A minibinder against a Myb-like domain-containing protein from Enterobacter

The starting design, an 83-residue minibinder, sat with its second and fourth helices against a largely helical patch of a Myb-like domain-containing protein from Enterobacter sp. CGMCC 5087. However plausible, all structures and binding effects described here were computed, not measured.

Target sequence: MAGKIGCCSQTVSLWTEAEKDILRATYETGIDTKLICAMLPDRAPQSVTVMARNMGLSRPESIWRQDEIDVLNTYYPAEGKKIAARLPGRGPEAVKLKANELGIKFQGDDLYRVWSEEEWTLLAQNHLLPFARLRELFPQRSRASVSMARRRFRRNMYASHRK

Starting binder sequence: MSKEELLARANAVYDDFVEKHGLPEKSAAVFKKYAKLFVEEDPEFLEELIDEYEKEPDPEAYELFIFDFGTGMLELERKRAAQ

A model of the two together, with the target as the first chain:
């Protein structure tokens, strides 16, 4: 019973070659990691990730092909994470994270600075409409963009010396 | 079914994984290693997995094959260690 002495590390039993072979076979396939963890019932999910990293394995979603990067450079500035529809196998959050990593900015991040003078004029003329109707005037703008623009317009209207 | 025929079917499934699902070559090497072991130790299990994948070889069938195969790899290891 006195077996192995725990020397302050977490109680990590050594990974068997079969367990490592499961990671070699499955980690880079892109299957749901919950399924990988279910194959390894004696291992916590964090332990699975750490061991895969120590073995030099990468999830396929962490490696981006050049054609995917070209799509980011071309379309992400205008469309943001919606470009996931152009990228089979990439979700909107993966697109956003990769764009941030590469320094590719979504133009919507500067909502009030990228709205044209014509757009601000149209907003000023119509800011009292019900929000659904106001959105119809800006079909190329997200709900959040229109909401934030109207809020900023109204704050500035009241903040400028009245009247 | 002969062992040679079953292994050939397994290798065809592996080729399909590479072609359709982007299976990496180093993952495929592990698949081939264990397919040889399953042919000897549990051919009915391997045949069942192949049969299910071939019914509709889509991404969900690919994921399920990998899950069942990986579970079987651990079971095979336990069985061999108990001998």
């Amino acid at each position: 019973m006195a077996g192995k002495i725990g020397c302050c590390s977490q109680t990590v039993s050594l990974w068997t070659e079969a367990e490592k072979d499961i990671l070699r076979a499955t980690y880079e396939t892109g299957i749901d990691t919950k399924l990988i963890c279910a194959m390894l019932p004696d291992r916590a999910p964090q332990s699975v990730t750490v061991m895969a990293r120590n073995m030099g394995l990468s999830r396929p979603e962490s490696i981006w092909r050049q054609d995917e990067i070209d799509v980011l450079n071309t379309y992400y500035p205008a469309e943001g994470k919606k470009i996931a529809a152009r990228l089979p196998g990439r979700g909107p959050e993966a697109v956003k994270l990769k764009a941030n990593e590469l320094g590719i900015k979504f133009q919507g991040d500067d909502l009030y600075r990228v709205w044209s003078e014509e757009e601000w004029t149209l907003l000023a003329q119509n800011h009292l409409l019900p929000f659904a109707r106001l959105r119809e005037l800006f079909p190329q703008r997200s709900r959040a963009s229109v909401s934030m623009a109207r809020r900023r317009f109204r704050r500035n209207m009241y903040a400028s010396h009245r009247k | 079914m002969s062992k040679e025929e079953l292994l050939a079917r397994a290798n065809a499934v592996y080729d399909d994984f590479v072609e359709k699902h982007g299976l990496p070559e180093k993952s495929a090497a592990v698949f081939k290693k264990y397919a040889k072991l399953f042919v000897e130790e549990d051919p009915e299990f391997l045949e069942e997995l192949i049969d299910e994948y071939e019914k509709e070889p889509d991404p969900e069938a690919y994921e399920l094959f990998i899950f069942d195969f990986g579970t079987g790899m651990l079971e095979l290891e336990r069985k061999r260690a108990a001998q």

The binder's second helix lay across target D21, R24 and A25, with salt bridges to D21 and E28. Its fourth helix covered a more hydrophobic surface, including target I22, I31, L35 and M39. Each set of swaps was made in the working design, the best binder so far, and judged against it.

The first design carried P24N+S27R. The loop proline had rested on target E28, while the second-helix serine touched target A25 and hydrogen-bonded to the R24 backbone. The result was a predicted loss, with no reliable bound arrangement. Arginine may have crowded the serine's site, or removing proline may have loosened the loop.

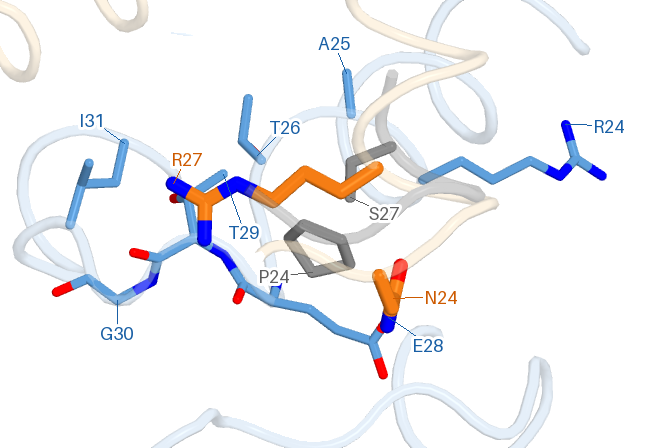
P24N+S27R overlaid on the earlier pose, with old side chains gray, new ones orange and target residues, including R24, A25 and E28, blue. Dashes in these pictures mark polar contacts in a single prediction; only those that persist from model to model count as bonds in the text.

K33N+Y34K replaced two partners of target D21, a salt-bridging lysine and a tyrosine that packed and hydrogen-bonded there. A predicted loss followed, and the binder could not be placed with confidence. The relocated positive charge apparently did not make up for those interactions.

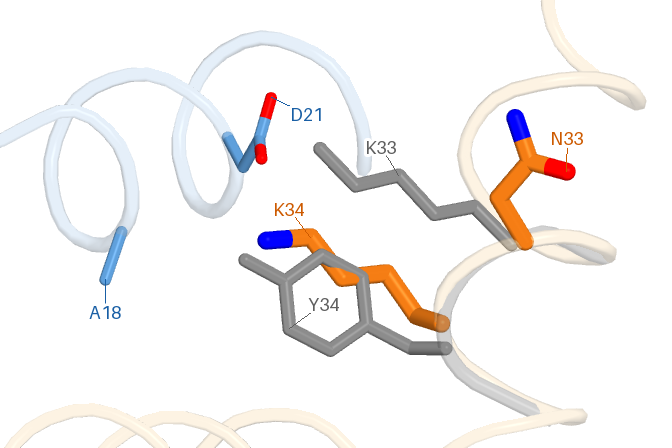
K33N+Y34K overlaid on the earlier pose near target A18 and D21.

K26L+Y34L altered the lysine paired with target E28 and the tyrosine on target D21. This brought a predicted loss and an uncertain pose. Leucine can form neither a salt bridge nor a side-chain hydrogen bond, so either swap could have deprived a carboxylate of its partner.

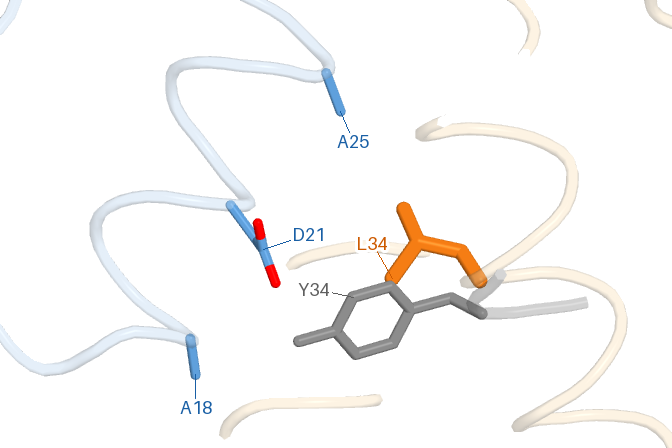
Y34L overlaid on the earlier pose near target A18, D21 and A25.

In P24R+Y34R, arginines replaced the residues lying against target E28 and D21. The pair gave a predicted loss, leaving no dependable contacts to inspect. Complementary charge alone seemed a poor substitute for the fit of the two rings.

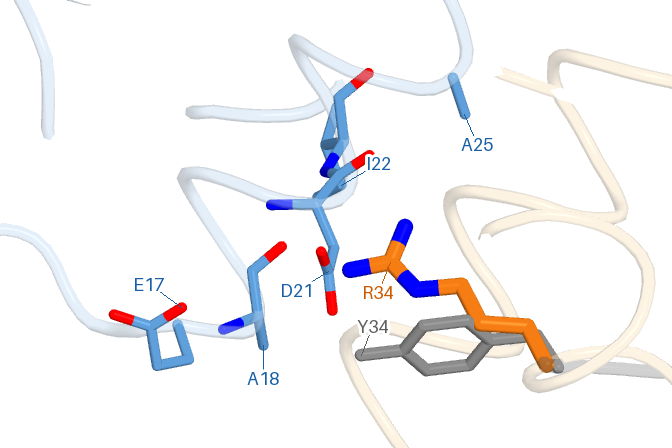
Y34R overlaid on the earlier pose near target E17, A18 and D21.

S27D+M73Q changed the serine bonded to the target R24 backbone and a fourth-helix methionine lying on target D21 and I22. The outcome was a predicted loss, with the pose unresolved. Aspartate might have been repelled by nearby oxygens, and glutamine might have weakened the hydrophobic packing.

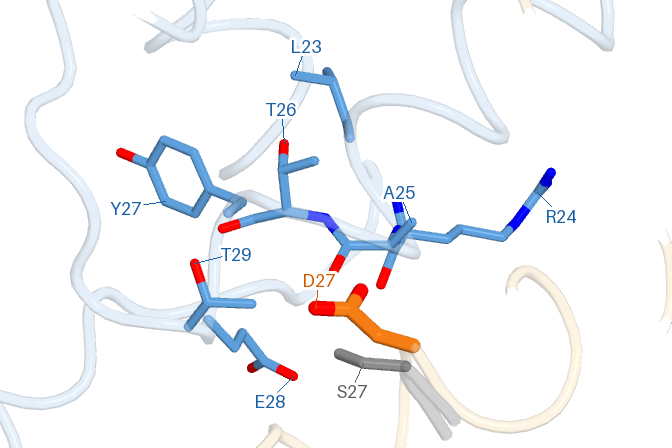
S27D overlaid on the earlier pose near target R24, A25 and E28.

K33Q+F67D replaced the lysine bridging to target D21 and the fourth-helix phenylalanine covering target L35, A38 and M39. It produced a predicted loss and no trustworthy complex. Burying a carboxylate on that nonpolar patch would probably be costly, though removing the salt bridge could also have mattered.

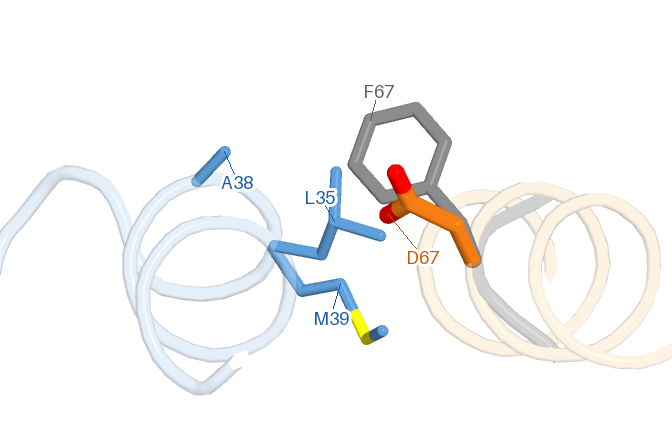
F67D overlaid on the earlier pose near target L35, A38 and M39.

S27G+T71Q changed the serine beside target R24 and A25 and a fourth-helix threonine that grazed target M39. There was a predicted loss, and the binder's placement became unclear. Glycine lacks the hydroxyl and tends to destabilize helices, but its effect could not be separated from the glutamine's.

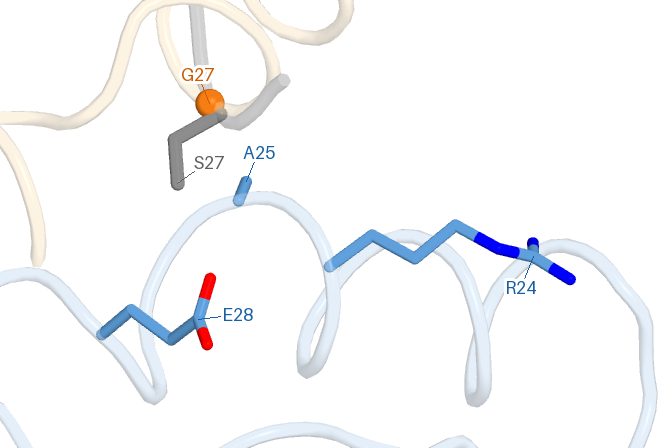
S27G overlaid on the earlier pose near target R24, A25 and E28.

T71E changed only that threonine at the edge of target M39. The single swap led to a predicted loss without a well-defined pose. A longer polar side chain, especially an acidic one, may suit this hydrophobic neighborhood poorly.

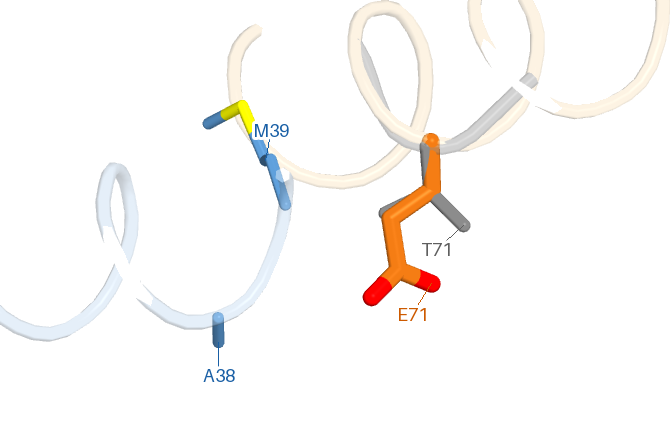
T71E overlaid on the earlier pose near target A38 and M39.

E56T+E77F replaced two glutamates, one in a loop without lasting target contact and one in the fourth helix against target A18. This yielded a predicted gain and became the working design. The binder shifted, with its F77 on target A18 and its L74 newly against target P41. Shedding negative charge near an acidic site may have helped, although neither swap was tested alone.

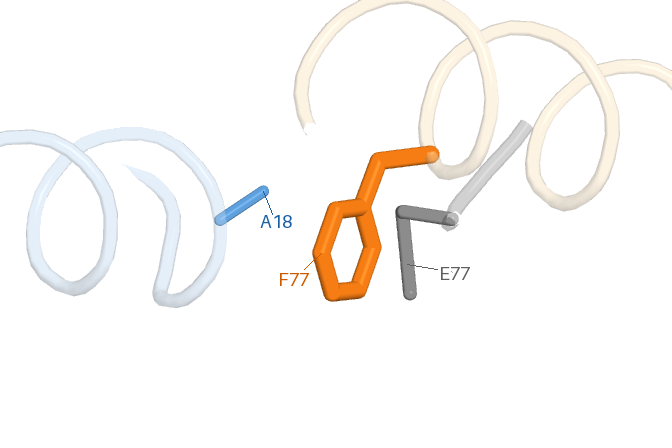
E77F beside target A18.

F77A then trimmed the ring on target A18 to a methyl group. The predicted gain was large, and alanine was carried forward. It only brushed A18, but the binder moved again and its S27 added a hydrogen bond to the target A25 backbone. A small residue here probably let the rest of the interface settle more favorably.

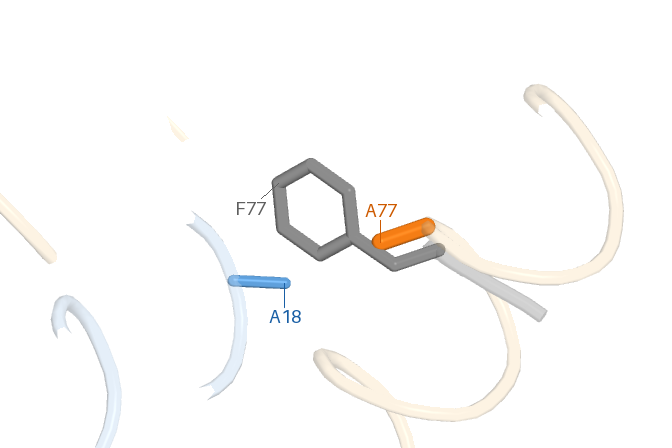
F77A beside target A18.

F31M+A77R exchanged a second-helix phenylalanine on target A25 and the alanine near target A18. A large predicted loss resulted. The methionine kept the A25 contact, the arginine lay against A18, and binder M73 reached A25, but binder S27 lost its bond to that residue. Renewed bulk at position 77 may have disturbed the fit, as may removal of the aromatic ring.

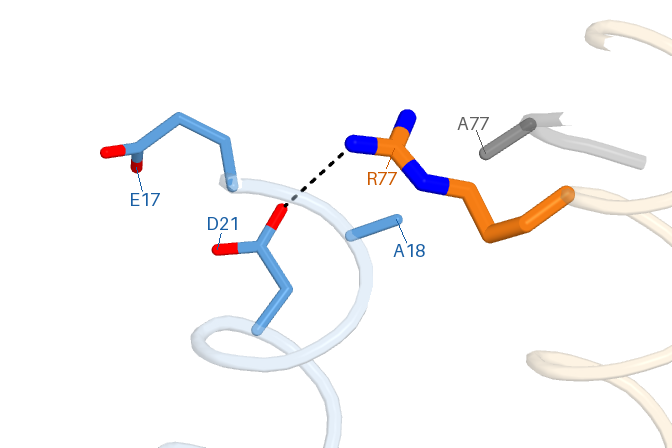
A77R near target E17, A18 and D21.

F31L+I66Y changed the same phenylalanine and a fourth-helix isoleucine nestled among target T26, T29 and I31. The design suffered a large predicted loss. In a shifted pose, the leucine still touched target A25, the tyrosine hydrogen-bonded to its backbone, and binder L74 met target A18 and E19. However, binder S27 lost its A25 bond and binder E63 left target I31. The new contacts apparently did not repay the disturbed packing.

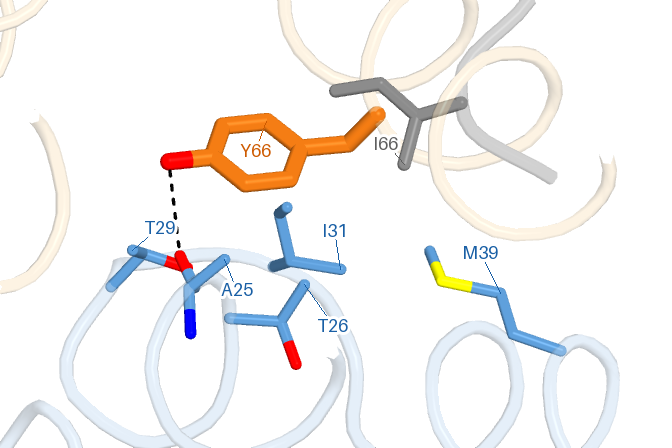
I66Y among target A25, T26, T29, I31 and M39.

P59E replaced a fourth-helix proline that had no persistent contact with the target. It registered a predicted loss. The glutamate also stayed clear, while binder P24 gained contact with target T29 and binder E63 parted from target I31. These indirect changes offered no clear explanation.

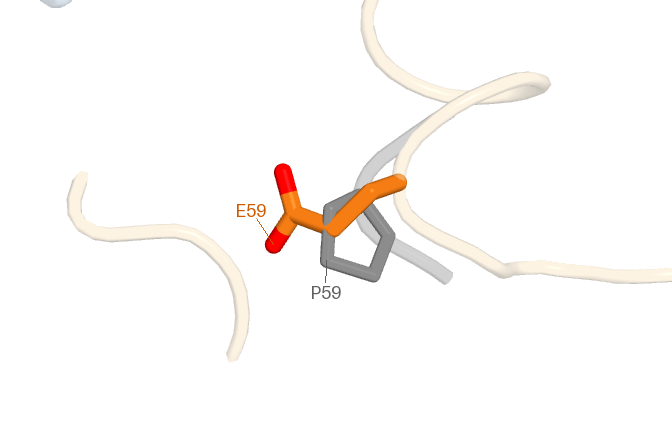
P59E, with no target residue close enough to draw.

S27M replaced the serine now hydrogen-bonded to the backbones of target R24 and A25. On its own it caused a large predicted loss, and no credible pose remained. Methionine is bigger and has no hydroxyl, suggesting a need for a small hydrogen-bond donor, consistent with the earlier arginine, aspartate and glycine designs.

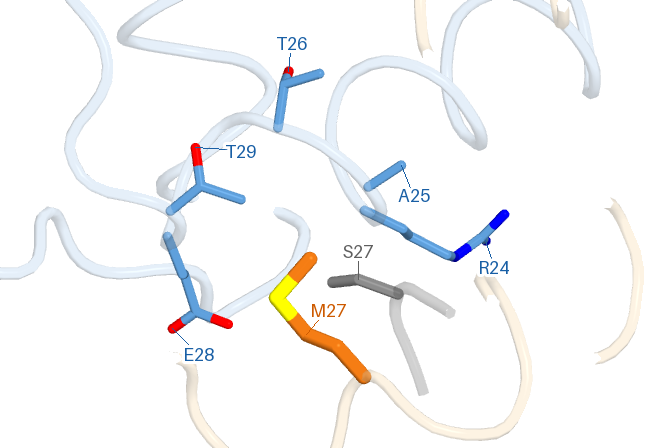
S27M near target R24, A25 and E28.

Y34K, this time alone, exchanged the tyrosine on target D21. The predicted loss was large, and the binding geometry was uncertain. Although lysine could in principle pair with aspartate, the site seemed to prefer a ring bearing a hydroxyl, which leucine and arginine had also lacked.

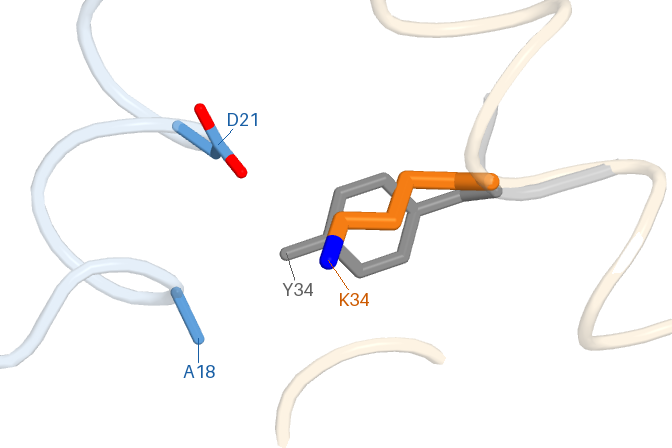
Y34K overlaid on the earlier pose near target A18 and D21.

L23M+F31Y altered a loop leucine that skimmed target A25 and T29 and the phenylalanine on A25. A predicted gain made this the working design. The methionine packed against T29, and the tyrosine kept the ring contact while hydrogen-bonding to the A25 backbone, as binder S27 ceased to do. Binder T71 also settled onto target M39. Closer loop packing, the added hydroxyl or both could have been responsible.

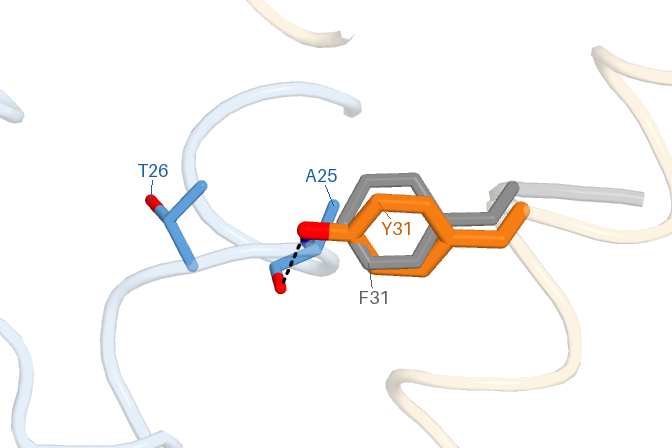
F31Y beside target A25 and T26.

P24V+R78K replaced the proline on target E28 and a fourth-helix arginine in glancing contact with target D42. Together they incurred a large predicted loss. Valine still touched E28, but lysine found no stable partner, the pose moved, and binder T71 no longer packed against target M39. Either proline's rigidity or arginine's reach may have been helping to position the binder.

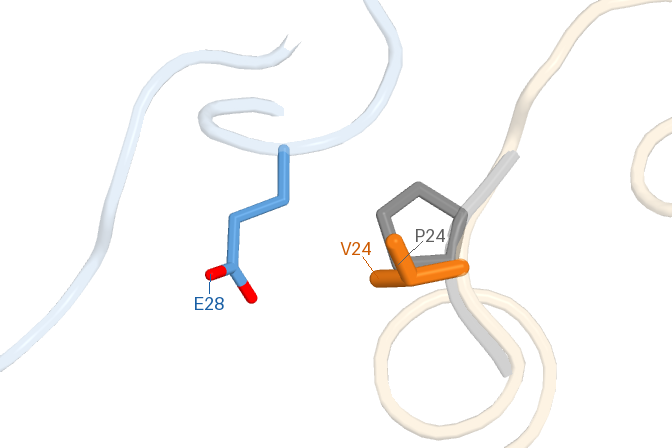
P24V beside target E28, with the old binder overlaid on the new pose.

P59E was tried again in the updated working design, where the proline still made no regular target contact. The swap gave a predicted loss. The glutamate found no partner, and the binder shifted, bringing its P24 onto target T29 and its L74 onto target A18 and E19. Binder Y31 lost its hydrogen bond, while binder I66 and T71 slipped off target T29 and M39, respectively. The proline may have indirectly helped orient the fourth helix.

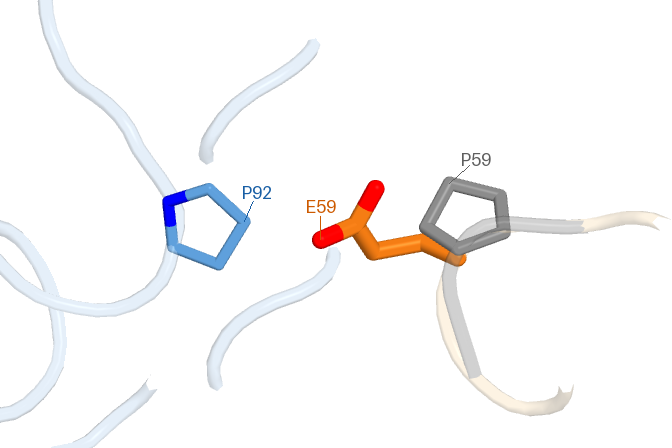
P59E and target P92, with the old binder overlaid on the new pose.

The best design overall carried L23M+F31Y+E56T+E77A relative to the start. It showed a large predicted gain over that design and a confidently modelled interface.

Final binder sequence: MSKEELLARANAVYDDFVEKHGMPEKSAAVYKKYAKLFVEEDPEFLEELIDEYEKTPDPEAYELFIFDFGTGMLELARKRAAQ

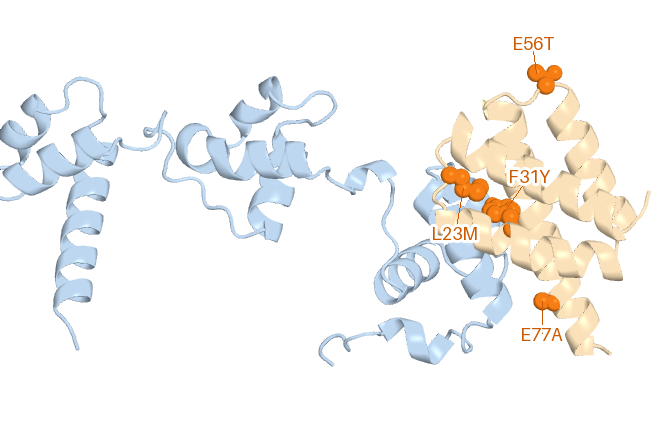
The final complex, with the target pale blue, the binder pale orange and side chains that differ from the start as orange spheres.

The predictions favored a binder with closely fitted polar contacts along its second helix: a small hydroxyl at position 27 for the target R24 backbone, and tyrosine at 34, alongside lysine at 33, for target D21. Tyrosine at 31 on target A25 and methionine at 23 on target T29 were favored as a pair. Binder V30, I66, F67 and M73 supplied nonpolar packing, though none was varied alone, and position 77, opposite target A18, did best with alanine.

The predictions argued against bulk at binder positions 27 and 77, glutamate at 59 or 71, and trading Y34 for a positive charge. Paired swaps also suggested caution in replacing binder P24, enlarging I66 or making F67 acidic. On this target, preserving the fit of both helices appeared to matter more than adding an individual contact.